The target was a bacterial CENP-V/GFA domain-containing protein, possibly just one domain of it, and the binder was a 74-residue minibinder.

Target sequence: MSVTTAPFACTYDDGTTGALTEGLEGLNGKRVTQCALSRICGSCGRPLGRPIAFVGSGAEVARNAFHFPPLHLACAEQVVQQVATWQLVTTAGFEFVRPAKQDIDRRPTFEPNSLL

Starting binder: SEEFYWNIENMSDEELEELFEKNEEEFYRPFIRYKRKNKGMTEDQALDLFMYLFDDDFDPEAFRRIFKEILRAQ

Modelled complex:
Amino acid sequence: MSVTTAPFACTYDDGTTGALTEGLEGLNGKRVTQCALSRICGSCGRPLGRPIAFVGSGAEVARNAFHFPPLHLACAEQVVQQVATWQLVTTAGFEFVRPAKQDIDRRPTFEPNSLL
Amino acid sequence: SEEFYWNIENMSDEELEELFEKNEEEFYRPFIRYKRKNKGMTEDQALDLFMYLFDDDFDPEAFRRIFKEILRAQ
Repeated sequence: MSVTTAPFACTYDDGTTGALTEGLEGLNGKRVTQCALSRICGSCGRPLGRPIAFVGSGAEVARNAFHFPPLHLACAEQVVQQVATWQLVTTAGFEFVRPAKQDIDRRPTFEPNSLL
Repeated sequence: SEEFYWNIENMSDEELEELFEKNEEEFYRPFIRYKRKNKGMTEDQALDLFMYLFDDDFDPEAFRRIFKEILRAQ
């Protein structure tokens, strides 16, 4: 699909899209869950293969825990350019991690577990 | 295999929640398939329902009812 369209994970049922920003305010939690449980790319919405890529801030890379859902490598290379501070990692696999009940950040994360 | 095989009839609410949390993909796929095939739901509608029932507050009564229906339909 066109490189000028919003990532799949930033699309909404009413046809609107959220902006891709450092704060991830435009990220749709429903699409994130869909990506995790259906194993589809957060950018193009098509099935994941190998390698899998993640994009995120330096803090997310350091913590090994990403909010943006998994991506094809080629898709990640396009997405990572949209936020100047983001970095890209590749992996063979990941874990989908839900927040604990007491966590202030109620968003799930993805933890790469076979970095390449 | 994508088929649902878990024997849930005699599990406690806590056992069901733990089973669900450890095996979400194995429950997600048959849930979506069943709702699309047997209830005329779109994938988006089925996903909305799945998240409503199980995402933040696990509903064990709904879990038992729905997955018993799925088992009967297989």

The target's site comprised helical residues Gly29, Lys30, Arg31, Thr33, Gln34, Leu37 and Ser38, strand residue Phe96, and loop residues Asp13, Arg39, Arg98, Lys101 and Arg106. The starting binder faced it with helix 1, helix 2 and the following loop. Every verdict on binding came from a predicted score, and the structures too were computed rather than measured. Each replacement below was made in the binder, on the best design so far.

The first mutant combined Asp44Glu and Phe50Leu in helix 2, and predicted binding was greatly reduced. Asp44 had lain against target Lys30 with a backbone hydrogen bond and formed a salt bridge with Arg31, despite the like charge of Asp13 nearby. Phe50 had grazed target Leu37. The mutant could not be placed reliably, so its contacts were unknown.

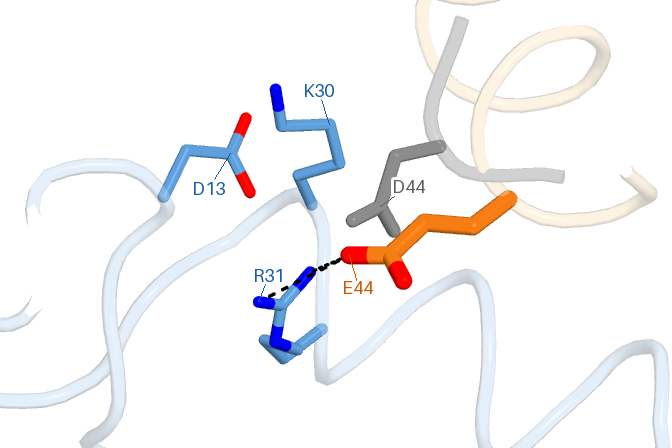
Asp44Glu near target Asp13, Lys30 and Arg31, with the old side chain gray, the new one orange and target residues blue. Dashes in these pictures mark polar contacts in a single prediction; only those that persist from model to model count as bonds in the text.

With Phe50Tyr in helix 2 and Asp56Val in the following loop, computed binding went up. Tyr50 packed against target Leu37, where phenylalanine had made only glancing contact, and binder Glu24 also settled onto that leucine. Val56 brushed target Arg106, whereas the aspartate had lacked a steady partner. Better burial of the nonpolar Leu37 was a plausible cause, although the replacements were not tested separately. Both were carried forward.

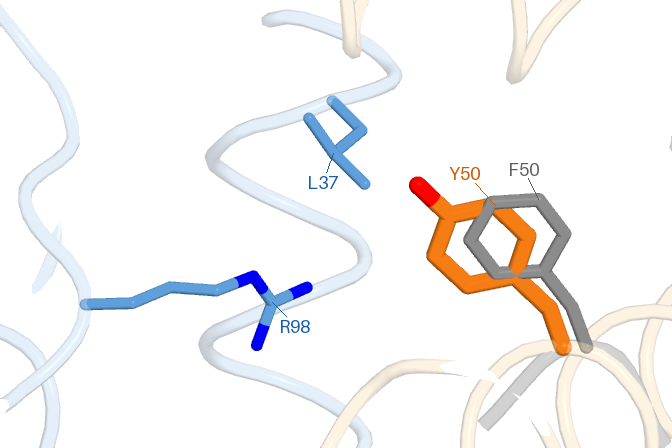
Phe50Tyr beside target Leu37 and Arg98.

Glu25Lys in helix 1, Asp48Gln in helix 2 and Asp55Gln in the loop were together predicted to be very harmful. The original acids had formed salt bridges with target Arg39, Lys30 and Arg98, respectively. No dependable pose emerged, but removing negative charge and adding a lysine probably suited this basic surface poorly.

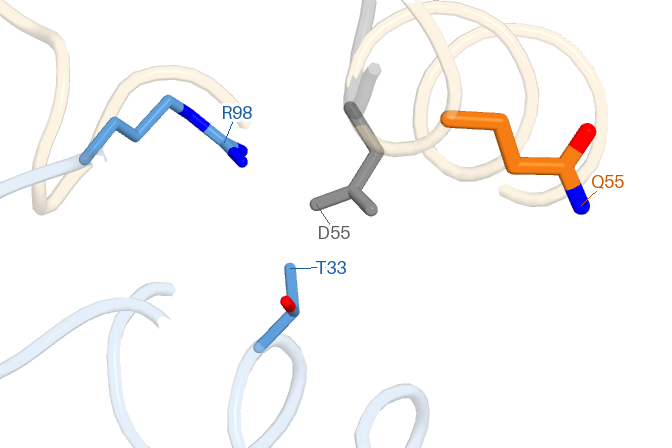
Asp55Gln near target Thr33 and Arg98, with the mutant laid onto the earlier design's pose.

Glu2Ser and Phe4Leu, in the binder's N-terminal loop, left predicted binding essentially unchanged. Neither position held a steady contact with the target before or after, and the replacements were not retained.

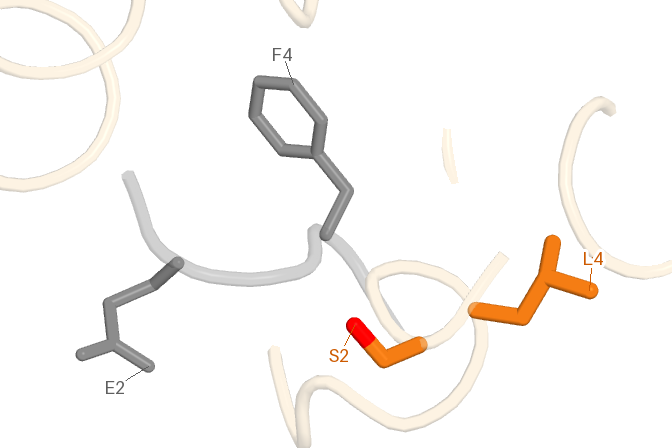
Glu2Ser and Phe4Leu, with the old binder laid onto the new pose and no target residue close enough to draw.

The mutant carrying Phe54Glu in helix 2 and Asp57Val in the following loop was far inferior by the score. Glu54 packed and formed a salt bridge with target Arg98, which Phe54 had only skimmed, but binder Asp55 lost its own bridge to that arginine. Val57 gave up the aspartate's faint contact with target Lys101. The new acid may thus have displaced an existing partner without adding much.

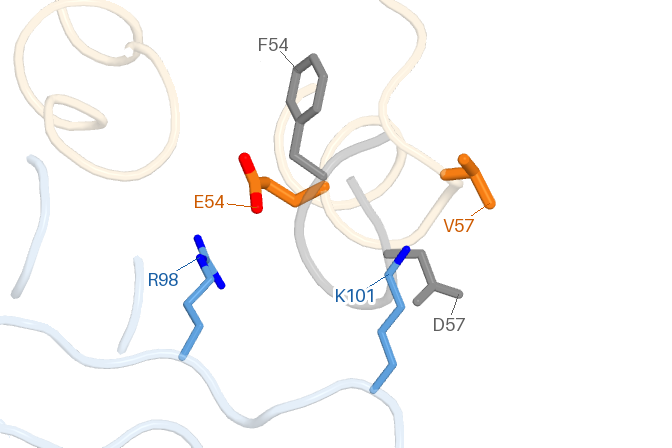
Phe54Glu and Asp57Val near target Arg98 and Lys101.

Predicted binding was improved by Tyr5Phe in the N-terminal loop, Lys35Tyr in helix 1 and Glu43Tyr in helix 2. Positions 5 and 35 had no steady target contact in either form. Glu43 had hardly reached target Gln34 and Ser38, whereas Tyr43 packed on Gln34 and hydrogen bonded to Ser38. A broad ring tipped with a hydroxyl suits such uncharged polar neighbors, making this the likeliest contributor, though an unproven one. All three joined the best design so far.

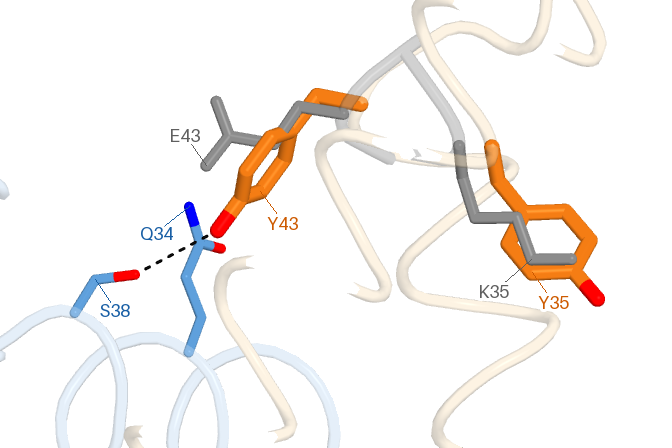
Glu43Tyr and Lys35Tyr, shown with target Gln34 and Ser38.

When Glu25Tyr in helix 1 was paired with Asp55Arg in the loop, computed binding went down sharply. Tyr25 still lay against target Leu37 but lost the packing and salt bridge with Arg39. Arg55 traded the bridge to target Arg98 for marginal contact with Arg98 and Arg106, both of its own charge. Binder Tyr28 gained a hydrogen bond to Ser38, Phe54 a backbone hydrogen bond to Arg98, and Asp57 a bridge to Lys101, yet these apparently could not compensate.

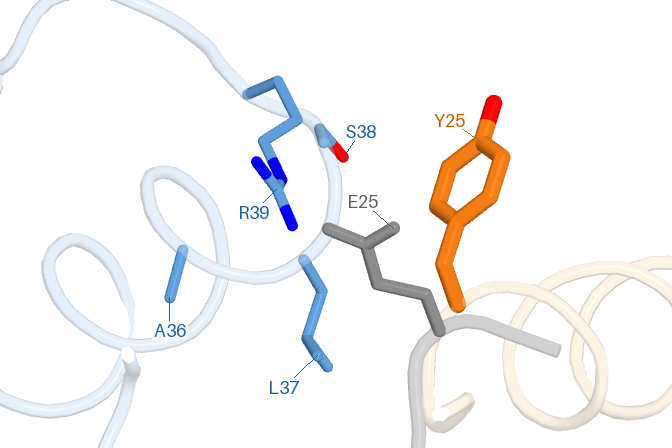
Glu25Tyr beside target Ala36, Leu37, Ser38 and Arg39.

Glu25Asn and Tyr28Phe in helix 1, with Met51Asn in helix 2, gave a mutant that was much inferior by the score. Glu25 had bridged to target Arg39, Tyr28 had rested on Leu37, and Met51 had covered Lys30 and Thr33. Its placement was too uncertain to read new contacts, though asparagine offers neither glutamate's charge nor methionine's long nonpolar surface.

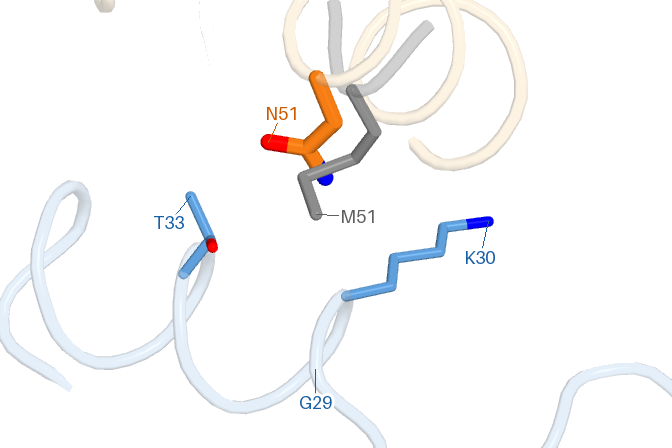
Met51Asn near target Gly29, Lys30 and Thr33.

The combination of Glu21Leu in helix 1 and Tyr52Glu in helix 2 was predicted to be helpful. Unlike the glutamate, which had no steady partner, Leu21 packed on target Arg98. Binder Glu24 also gained packing on Arg98, and Glu17 formed a salt bridge with Lys101. Arginine has a hydrocarbon stem and a flat face, so leucine can be a good neighbor for it. Position 52 made no lasting contact with either side chain, although its added negative charge might have contributed from a distance. Both replacements were kept.

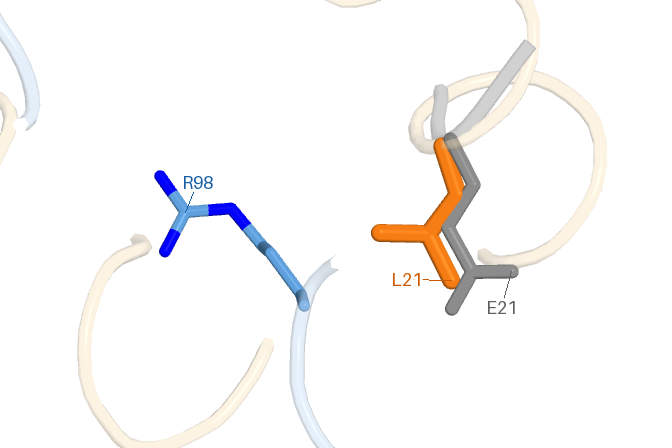
Glu21Leu beside target Arg98.

Trp6Lys in the N-terminal loop and Asn38Glu in helix 1 were predicted to be harmless, with no clear gain. Neither old nor new side chains engaged the target steadily. Binder Asp55 picked up a backbone hydrogen bond to target Arg98, but the best design so far stayed the same.

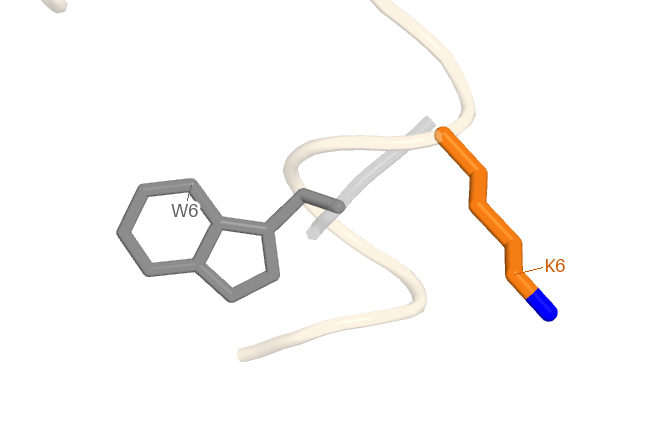
Trp6Lys, with no target residue close enough to draw.

Computed binding went down with Leu21Asn in helix 1, Phe54Met in helix 2 and Asp55Glu in the loop. Asn21 and Met54 lost their predecessors' contact with target Arg98, while binder Glu24 lost its packing there and Glu17 its bridge to Lys101. Glu55 preserved the bridge to Arg98, packed against it and hydrogen bonded to Thr33, and binder Asp57 came to rest on Lys101. The losses along helix 1 seemed to outweigh these gains, consistent with a role for Leu21.

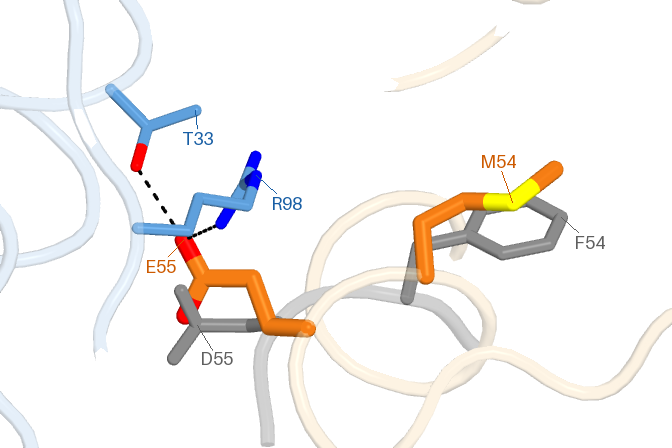
Asp55Glu and Phe54Met near target Thr33 and Arg98.

A mutant with Glu25Asp and Tyr28Leu in helix 1 and Phe54His in helix 2 showed severely reduced predicted binding. Glu25 and Tyr28 had both packed on target Leu37, Glu25 had also paired with Arg39, and Phe54 had lightly touched Arg98. No trustworthy arrangement was found. Aspartate kept the charge, so reach may have mattered at position 25, but the other replacements could equally have been responsible.

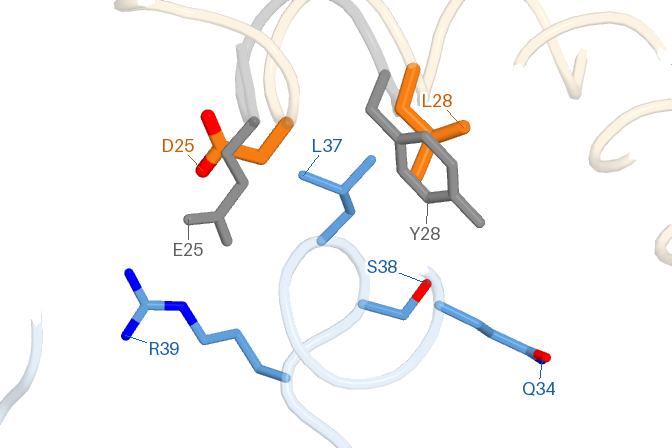
Glu25Asp and Tyr28Leu near target Gln34, Leu37, Ser38 and Arg39.

Glu25Arg in helix 1, Asp44Glu in helix 2 and Asp55Thr in the loop made the design far inferior by the score. Arg25 kept the packing on target Leu37 and Arg39 and hydrogen bonded to the Leu37 backbone, but now faced Arg39 with a like charge. Glu44 retained salt bridges to Lys30 and Arg31 while losing the packing and backbone hydrogen bond with Lys30. Thr55 lay against Arg98 but could not pair with its charge. Poorer charge matching probably outweighed a regained hydrogen bond from binder Tyr28 to target Ser38.

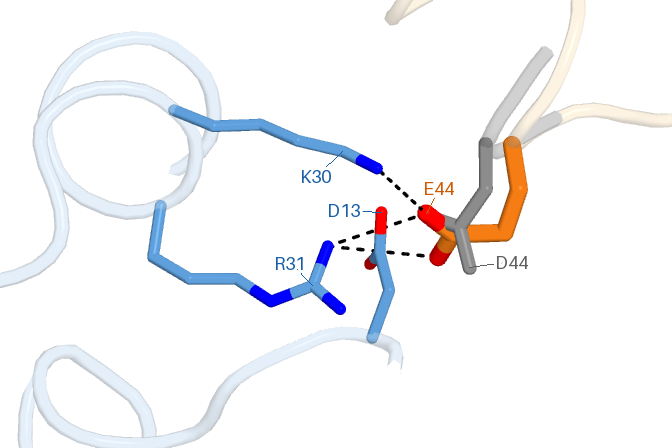
Asp44Glu among target Asp13, Lys30 and Arg31.

Glu17Leu in helix 1, together with Asp44Ser and Leu47Gly in helix 2, was predicted to be strongly harmful. Leu17 abandoned the salt bridge to target Lys101. Ser44 hydrogen bonded to Asp13 and Lys30, relieving the like-charge pairing but forfeiting the bridges to Lys30 and Arg31. Leu47 had packed on Lys30 and Gln34, whereas glycine only grazed Lys30 and may also have destabilized the helix.

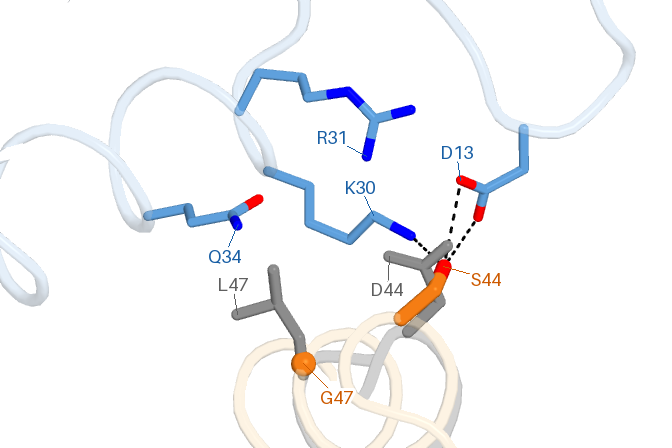
Asp44Ser and Leu47Gly near target Asp13, Lys30, Arg31 and Gln34.

Predicted binding fell steeply with Phe58Met, in the loop after helix 2, and Ala62Glu in helix 3. Neither original residue had a steady target contact, and the mutant had no reliable pose, so the contacts did not explain the result. A disturbance of the binder's own fold was one possibility.

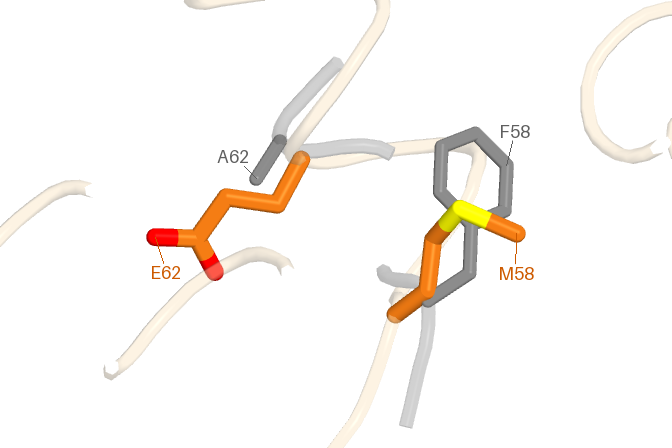
Phe58Met and Ala62Glu, with the mutant laid onto the earlier design's pose and no target residue close enough to draw.

After Glu24Asp in helix 1 and Leu47Val in helix 2, computed binding went down by a wide margin. Asp24 kept the contact with target Leu37 and the bridge to Arg98 but no longer packed on that arginine. Val47 still met Gln34 but lost Lys30. Binder Glu25 also lost its packing on Leu37 and Arg39, and Asp44 was no longer close to target Asp13. Both replacements preserved chemical character while shortening the side chain, suggesting that reach mattered.

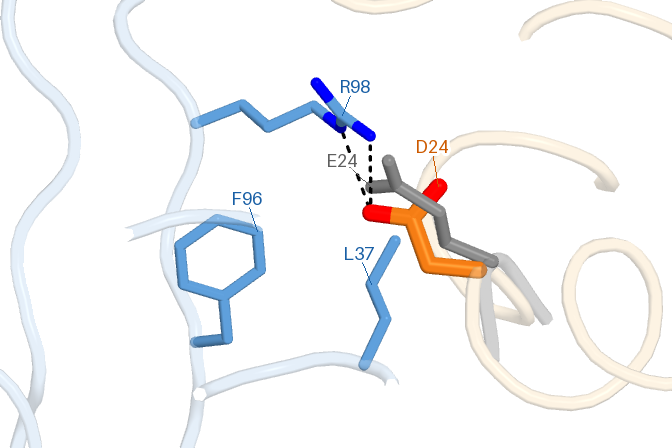
Glu24Asp beside target Leu37, Phe96 and Arg98.

The best design overall carried Tyr5Phe, Glu21Leu, Lys35Tyr, Glu43Tyr, Phe50Tyr, Tyr52Glu and Asp56Val. It was far superior to the start by the score, and its interface was predicted with confidence.

Final binder: SEEFFWNIENMSDEELEELFLKNEEEFYRPFIRYYRKNKGMTYDQALDLYMELFDVDFDPEAFRRIFKEILRAQ

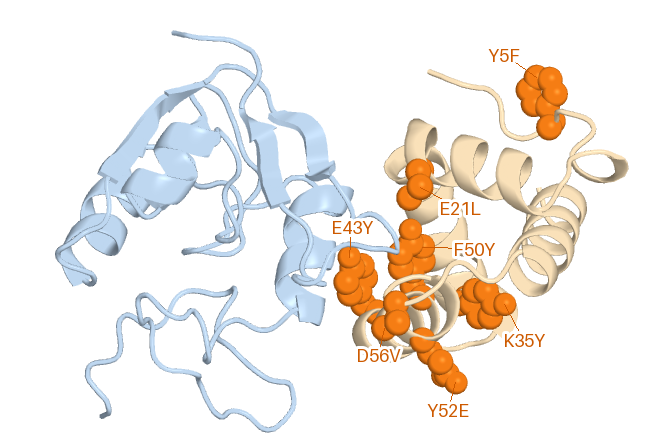
The whole final complex, with the target pale blue, the binder pale orange and side chains that differ from the start as orange spheres.

The predictions favored acidic binder side chains facing the target's basic ones: Glu17 at Lys101, Glu24 and Asp55 at Arg98, Glu25 at Arg39, Asp44 at Lys30 and Arg31, and Asp48 at Lys30. They also favored substantial packing surfaces among these charges, with Leu21 on Arg98, Tyr28 and Tyr50 on Leu37, Leu47 on Lys30 and Gln34, Met51 on Lys30 and Thr33, and Tyr43 on Gln34 with a hydrogen bond to Ser38. Because replacements always came in groups, these preferences remained inferences. The predictions argued against neutral or positive residues at positions 25, 44 and 55, shorter side chains at 24, 25 and 47, a longer acid at 44, a competing acid at 54, and assuming that positions outside the interface, such as 58 and 62, were free to change.